# Nanobody mutations at the interface with RsxG

The target is the electron transport complex subunit RsxG from Gammaproteobacteria.

Target sequence: AYLATKNGEPTAIAIESIAPDGYNGEIKVITGIDNQGNILGTRVLSHQETPGLGDKIDLRVTDWILSFTGKQVTENNWNSWKVRKDGGDFDQFTGATITPRAVVKVVRNTV

Starting nanobody, numbered sequentially: QVQLQESGGGLVQAGGSLRLSCAASGNSPSIFARGWYRQAPGKEREFVAAINENGGTEYADSVKGRFTISRDNAKNTVYLQMNSLKPEDTAVYYCASGAIVYWGQGTQVTVSS

Predicted structure:
Amino acid sequence: AYLATKNGEPTAIAIESIAPDGYNGEIKVITGIDNQGNILGTRVLSHQETPGLGDKIDLRVTDWILSFTGKQVTENNWNSWKVRKDGGDFDQFTGATITPRAVVKVVRNTV
Amino acid sequence: QVQLQESGGGLVQAGGSLRLSCAASGNSPSIFARGWYRQAPGKEREFVAAINENGGTEYADSVKGRFTISRDNAKNTVYLQMNSLKPEDTAVYYCASGAIVYWGQGTQVTVSS
């Protein structure tokens, strides 16, 4: 992880994390978080998910990964950090629930 | 509202070991990811280690293989086991939660050569 500071005060952190529960294996992500708990952004660094299904987590395929930007994880909204099929606020993909579920979970758990 | 309290710092000879503790409390002491950071004199605060909700861990390259982060959920406490300490590890060690939103006051670790 890489911590950013300004005038000696922590302002943001970039954290790499691994979702072990992707459909075809591990998914590595990087998440930027500010000192107020706002997600600055998330990107998939590597995956082996199926083209046309789970590969939609990759920004090169769709903009789904941008849905985390500006979100927070709090005790009040913890249960909304799920795909819609599981009762949460994030889209799964048509025909692919396991992949986006894994990514939503790893991002939530990073904060 | 999360309140963090570090303990376990002190003076130790190079090659020695220390265990730091970070106890969490407050109105809603939730089990968010917790991490250890350190700040040496004249340097910026830097990441040391983190443990997430599922028990996954990450370490800075400079401490990998020497430091181990762990947690005890029953006590709402996260630990940093520091082995094979070097003078370069001398710093104030801080615990943080909600990534970098909540901070403890820090505990001094001094490693003499």

All structures and effects on binding described here come from computer prediction, not from laboratory measurement.

## Ile100 to Pro and Val101 to Thr

Mutating the binder's Ile100 to Pro and Val101 to Thr is predicted to diminish binding sharply against the starting design, the initial reference. In CDR3, Ile100 nestles among the target's Leu3, Pro10, Ala12, Ile13, Asp34 and Asn35, while Val101 meets target Gln36. The variant cannot be placed reliably. Proline may both shorten the nonpolar reach and distort the loop.

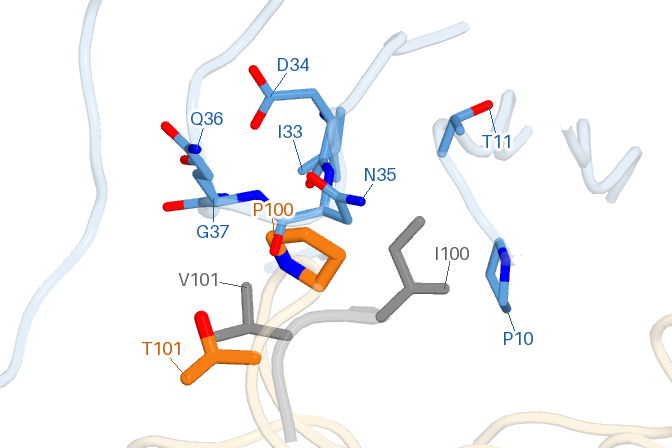
Ile100 to Pro and Val101 to Thr, overlaid on the reference pose near target Pro10, Asn35 and Gln36, with old side chains gray, new ones orange and target residues blue. Each close-up shows one of several predicted models, with close polar atoms joined by dashes; the text goes by what most predictions agree on, which may be fewer bonds.

## Phe32 to Tyr and Gly98 to Ile

With Phe32 changed to Tyr and Gly98 to Ile, the modelled interaction gets much weaker. Originally, Phe32 in CDR1 rests against target Thr74 and Gly98 in CDR3 grazes target Val111. No dependable complex emerges. Either the added hydroxyl or the bulk replacing glycine could be difficult to accommodate.

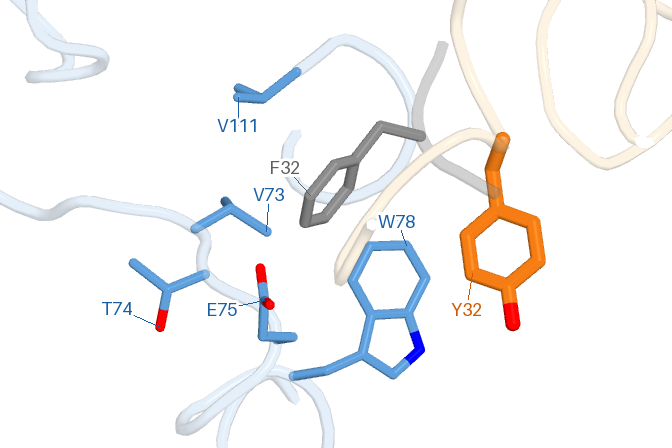
Phe32 to Tyr, overlaid on the reference pose near target Thr74, Trp78 and Val111.

## Phe32 to Trp and Ile100 to Pro

Combining Phe32 to Trp with Ile100 to Pro greatly reduces predicted binding. The mutations alter the binder's contacts with target Thr74 and the patch around target Ile13, and the resulting pose is uncertain. Because Pro100 also appears in the first trial, the larger ring cannot be singled out.

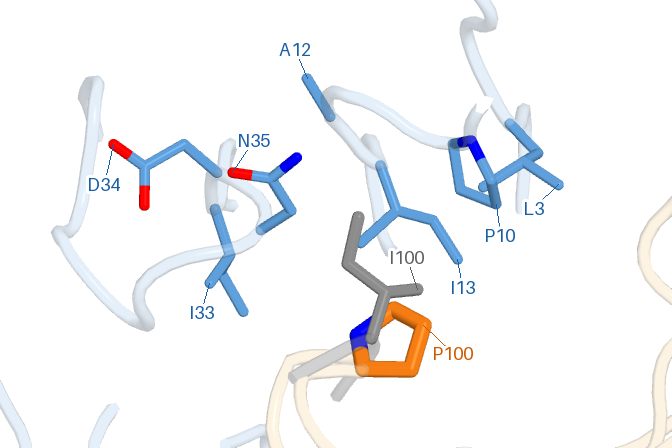
Ile100 to Pro, overlaid on the reference pose near target Leu3, Ala12 and Ile13.

## Asn27 to Ser and Asn52 to Phe

The variant carrying Asn27 to Ser and Asn52 to Phe is predicted to bind better. In CDR2, Asn52 only skims target Asn109, whereas Phe52 lies against target Ile15, on a strand, and Thr110, in a helix. The neighbouring binder Glu53 gains a backbone-to-backbone hydrogen bond with Asn109, although framework Arg45 leaves target Pro10. In CDR1, Ser27 brushes target Glu75, where Asn27 has no consistent partner.

Covering nonpolar surface with a ring is a plausible source of the gain, though neither mutation is tested alone. Both carry forward into the new reference.

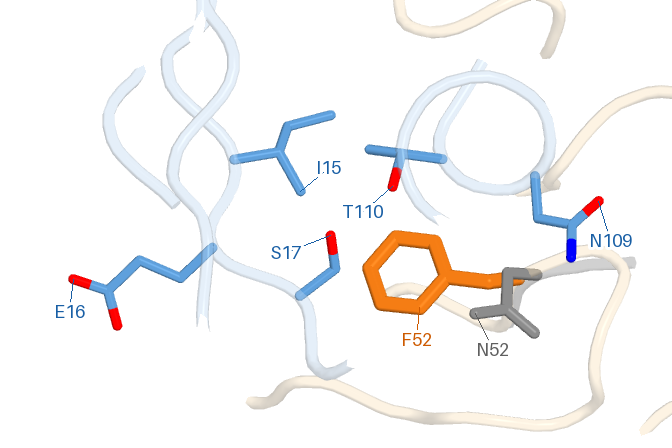
Asn52 to Phe beside target Ile15, Asn109 and Thr110.

## Ile31 to Glu and Phe32 to Tyr

Changing Ile31 to Glu and Phe32 to Tyr makes the modelled interaction far weaker. In the reference, Ile31 sits against target Glu75 and Trp78, and Phe32 now contacts target Val111. The variant has no trustworthy placement. Glu31 would trade a nonpolar contact for a negative charge near Glu75, a likely liability, but Tyr32 may also contribute.

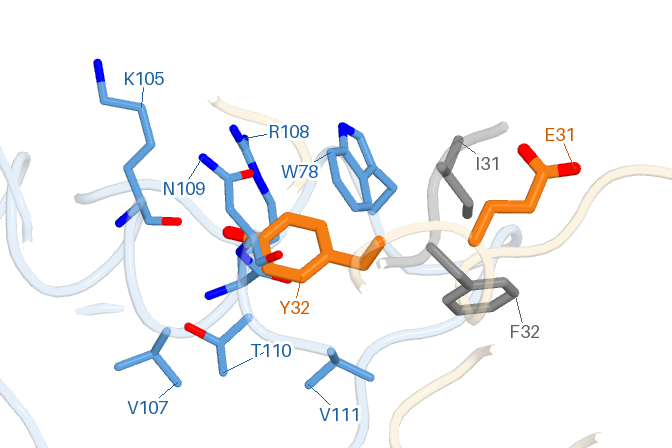
Ile31 to Glu and Phe32 to Tyr, overlaid on the reference pose near target Trp78 and Val111.

## Phe52 to Met and Gly98 to Phe

Predicted binding is strongly reduced by Phe52 to Met together with Gly98 to Phe. The pair removes the ring covering target Ile15 and Thr110 and adds one near target Val111, and the binder's position becomes unclear. Both large replacements for Gly98 accompany this uncertainty, which suggests limited room there.

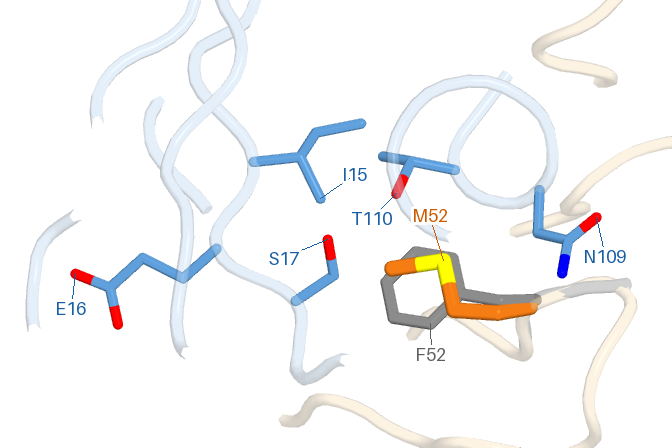
Phe52 to Met, overlaid on the reference pose near target Ile15 and Thr110.

## Phe32 to Tyr and Ile100 to Leu

With Phe32 to Tyr and Ile100 to Leu, the nanobody is predicted to bind much worse. Tyr32 contacts target Trp78 instead of Val111. The binder's Ile31 and Glu53 lose Trp78, and its Ala33 loses a backbone hydrogen bond with Val111. Leu100 keeps target Ala12, Ile13 and Asn35 but gives up Leu3, Pro10, Thr11 and Asp34. Even these conservative mutations appear to unsettle both regions.

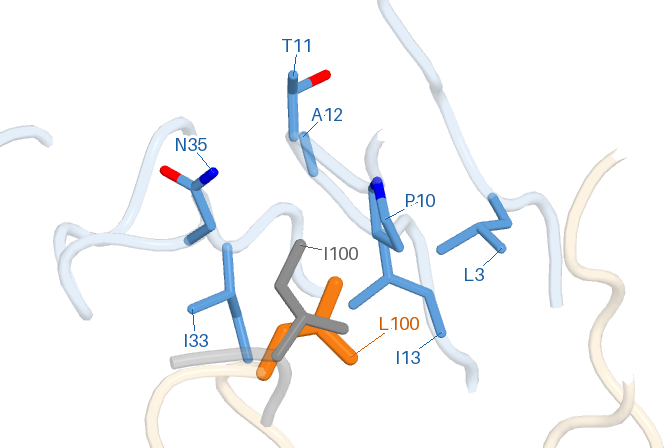
Ile100 to Leu among target Leu3, Pro10, Ala12 and Ile13.

## Phe52 to Asn and Glu58 to Asp

Reverting Phe52 to Asn while changing Glu58 to Asp is predicted to diminish binding severely. In the reference, Phe52 covers target Ile15 and Thr110, and Glu58 in CDR2 hydrogen-bonds to the backbone of target Ala1. The variant's pose is unreliable. Since the starting design tolerates Asn52, the shorter reach of Asp58 may add to the loss.

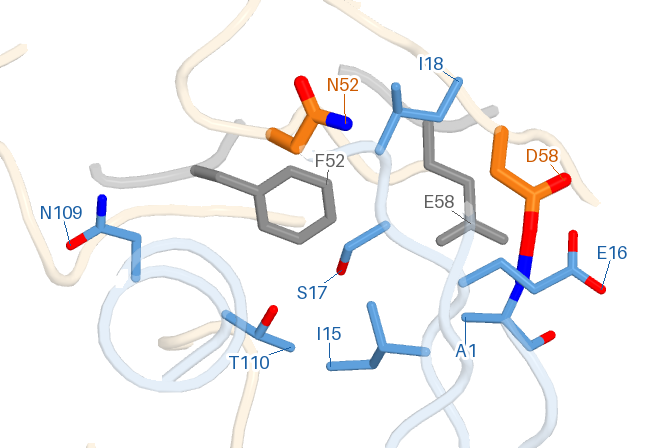
Phe52 to Asn and Glu58 to Asp near target Ala1, Ile15 and Thr110.

## Ser27 to Asn and Ile100 to Leu

The modelled interaction weakens greatly with Ser27 to Asn and Ile100 to Leu. Asn27 forfeits only a faint contact with target Glu75, but Leu100 retains just target Ala12 and Ile13. Binder Ala99 also loses target Ile33, while Arg45 regains target Pro10. Leucine's reduced reach in both its trials suggests that this site favors isoleucine's branching close to the backbone.

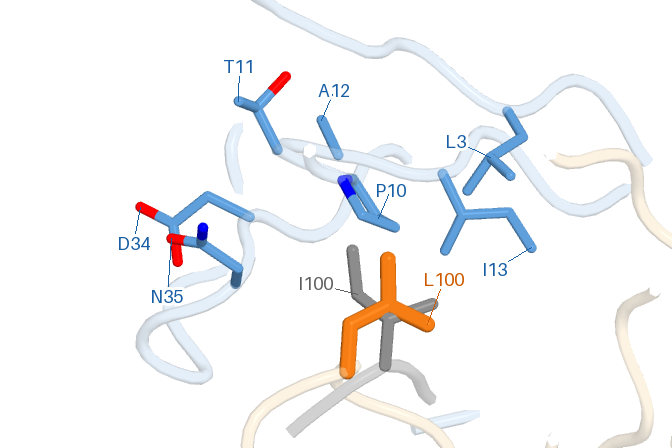
Ile100 to Leu beside target Ala12, Ile13 and Asn35.

## Ala33 to Lys and Phe52 to Arg

Introducing Ala33 to Lys and Phe52 to Arg leaves predicted binding far lower. Lys33 in CDR1 preserves the backbone hydrogen bond with target Val111, but Arg52 finds no stable partner in place of target Ile15 and Thr110. Binder Glu53 separates from target Trp78 and Asn109, although Arg45 recovers target Pro10. A charged side chain seems poorly matched to the surface that Phe52 covers.

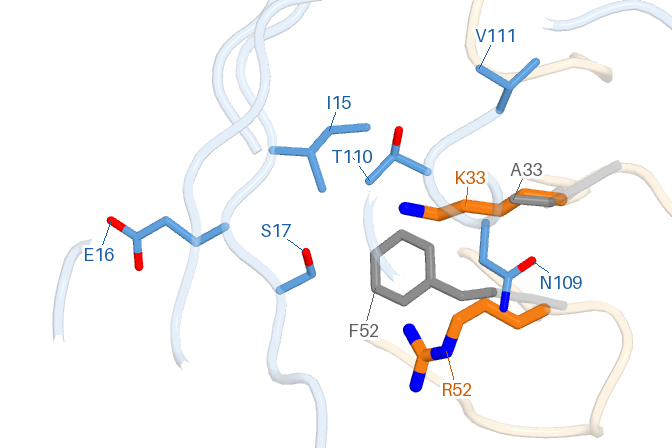
Ala33 to Lys and Phe52 to Arg near target Ile15, Thr110 and Val111.

## Ser27 to Pro and Ala33 to Leu

The design with Ser27 to Pro and Ala33 to Leu is predicted to bind worse. Pro27 drops the light contact with target Glu75, while Leu33 keeps the backbone bond to target Val111 and adds contact with Thr110. These contacts do not readily explain the decline.

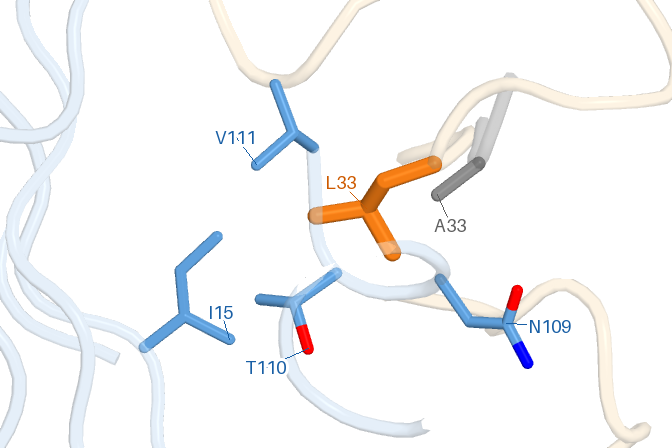
Ala33 to Leu beside target Thr110 and Val111.

## Phe52 to Pro and Ala99 to Val

Pairing Phe52 to Pro with Ala99 to Val makes the modelled interaction much weaker. Pro52 leaves target Ile15 and Thr110 and only grazes Asn109, which binder Glu53 no longer holds. In CDR3, Val99 keeps target Ile33 and adds Val111, but Ile100 loses target Pro10. The added contact apparently cannot offset these losses.

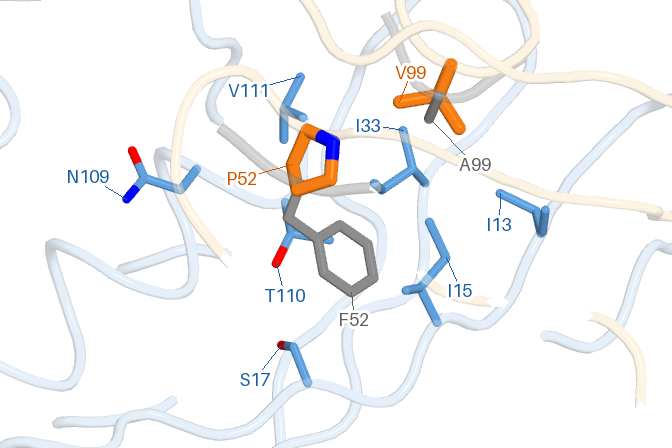
Phe52 to Pro and Ala99 to Val near target Ile15, Ile33 and Val111.

## Asn54 to Gly and Ile100 to Arg

Predicted binding falls steeply with Asn54 to Gly and Ile100 to Arg. Asn54 in CDR2 makes only glancing contact with target Ile18, Pro20 and Asn109, whereas Ile100 is extensively engaged around target Ala12 and Ile13. No credible pose results. Forcing a long, charged side chain into that largely nonpolar site is the likelier cause.

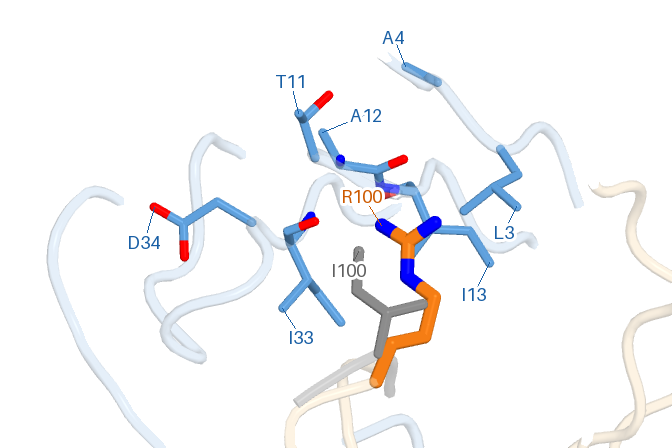
Ile100 to Arg, overlaid on the reference pose near target Leu3, Ala12 and Ile13.

## Phe32 to Thr and Ile100 to Pro

Mutating Phe32 to Thr and Ile100 to Pro is predicted to diminish binding heavily. The binder loses the ring that meets target Val111 and the side chain that spans the patch around target Ile13. As with the earlier Pro100 variants, its placement is unresolved, so the effect of Thr32 remains unknown.

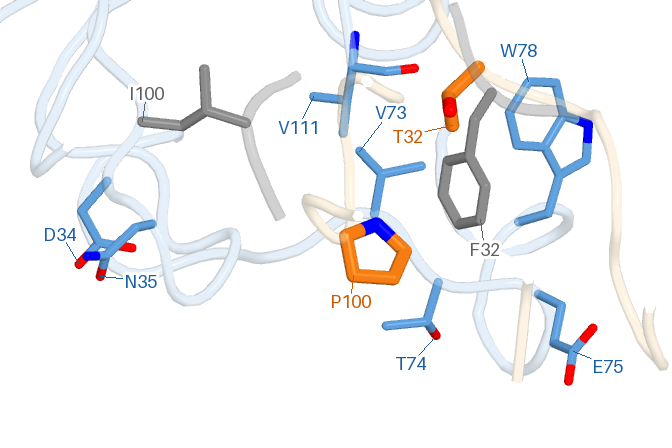
Phe32 to Thr and Ile100 to Pro, overlaid on the reference pose near target Asn35, Trp78 and Val111.

## Ile31 to Val and Phe52 to Val

With valine replacing both Ile31 and Phe52, predicted binding is reduced. Val31 keeps target Trp78 but loses Glu75. Val52 merely brushes target Asn109 instead of covering Ile15 and Thr110, and binder Glu53 loses its backbone bond to Asn109. Both side chains remain nonpolar but seem too short.

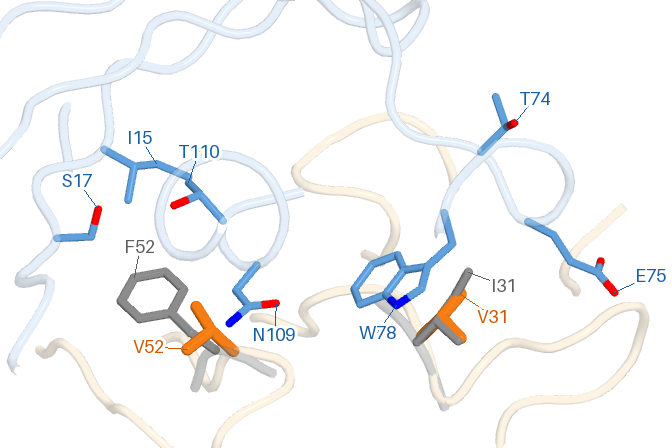
Ile31 to Val and Phe52 to Val near target Ile15, Trp78 and Asn109.

## Phe52 to Ile and Glu58 to Lys

The combination of Phe52 to Ile and Glu58 to Lys is predicted to bind far worse. Ile52 rests on target Asn109 rather than Ile15 and Thr110. Lys58 gives up the hydrogen bond to target Ala1 and only skims Glu16, despite their opposite charges. Binder Arg45 regains target Pro10. Nonpolar character alone appears insufficient at position 52, though the charge reversal may share responsibility.

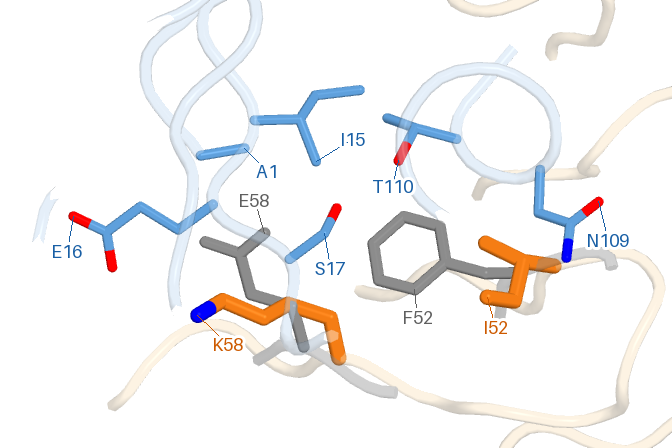
Phe52 to Ile and Glu58 to Lys near target Ala1, Glu16 and Asn109.

## Ala33 to Asn and Ala99 to Leu

The modelled interaction gets weaker with Ala33 to Asn and Ala99 to Leu. Asn33 extends hydrogen bonding from the backbone of target Val111 to that of Asn109 and Thr110. Leu99 moves from target Ile33 to Ile13 and Ile15, and binder Glu58 also reaches Ile15. However, Glu53 loses its backbone bond to target Asn109, and Ile100 loses target Leu3 and Pro10. The larger side chains seem to gain contacts at the expense of established ones.

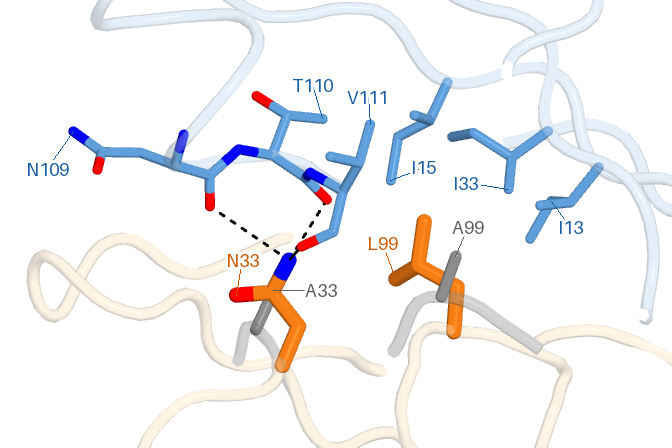
Ala33 to Asn and Ala99 to Leu near target Ile13, Ile15 and Thr110.

## Glu53 to Thr and Val101 to His

Changing Glu53 to Thr and Val101 to His is predicted to boost binding. Thr53 gives up target Trp78 but keeps the contact and backbone bond with Asn109 and adds another hydrogen bond to it. His101 retains target Gln36 and also reaches Asn35. Both residues can plausibly complement these polar amides, although their contributions are not separated. This variant becomes the reference.

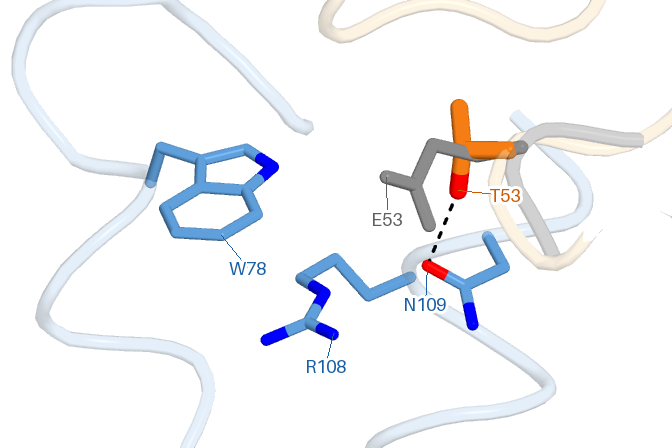
Glu53 to Thr near target Trp78 and Asn109.

## The final design

The best design carries Asn27 to Ser, Asn52 to Phe, Glu53 to Thr and Val101 to His. It is predicted to bind much better than the starting nanobody, with a confidently modelled interface.

Final sequence: QVQLQESGGGLVQAGGSLRLSCAASGSSPSIFARGWYRQAPGKEREFVAAIFTNGGTEYADSVKGRFTISRDNAKNTVYLQMNSLKPEDTAVYYCASGAIHYWGQGTQVTVSS

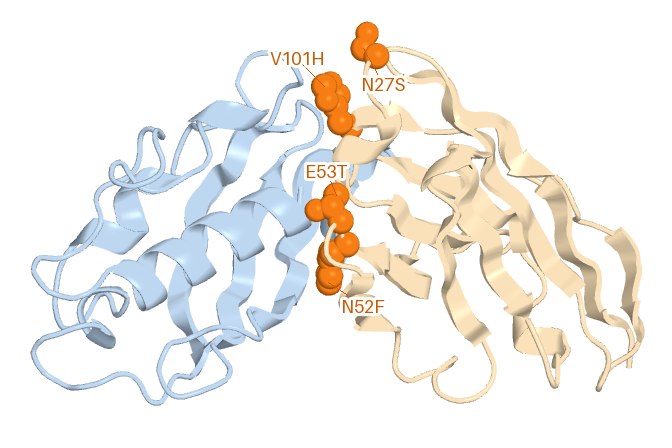
The final complex, with the target pale blue, the binder pale orange and the mutated side chains as orange spheres.

## What the predictions favor against RsxG

The predictions favor isoleucine at binder position 100, fitted around target Leu3, Ala12 and Ile13, and phenylalanine at 52, across target Ile15, Ser17 and Thr110. Beside these anchors, they favor a small polar residue at 53 for hydrogen bonding to target Asn109, and histidine at 101 against target Asn35 and Gln36.

In CDR1, the favored design keeps nonpolar Ile31 against target Trp78, Phe32 and the backbone of Ala33 against Val111, and Ser28 hydrogen-bonded to Glu75. Binder Glu58 bonds to the backbone of target Ala1 and Glu16, despite the latter's like charge. The framework also contributes: Tyr37, Arg45, Phe47 and Trp103 cover the surface formed by target Ala1, Leu3, Pro10 and Ile13, and Glu44 hydrogen-bonds to target Thr5.

Because every trial pairs mutations, individual effects remain inferences. With that limit, the predictions argue against replacing Phe32, Phe52 or Ile100 even with similar residues, adding charge at nonpolar contacts, shortening or reversing the charge of Glu58, and enlarging Ala33, Gly98 or Ala99.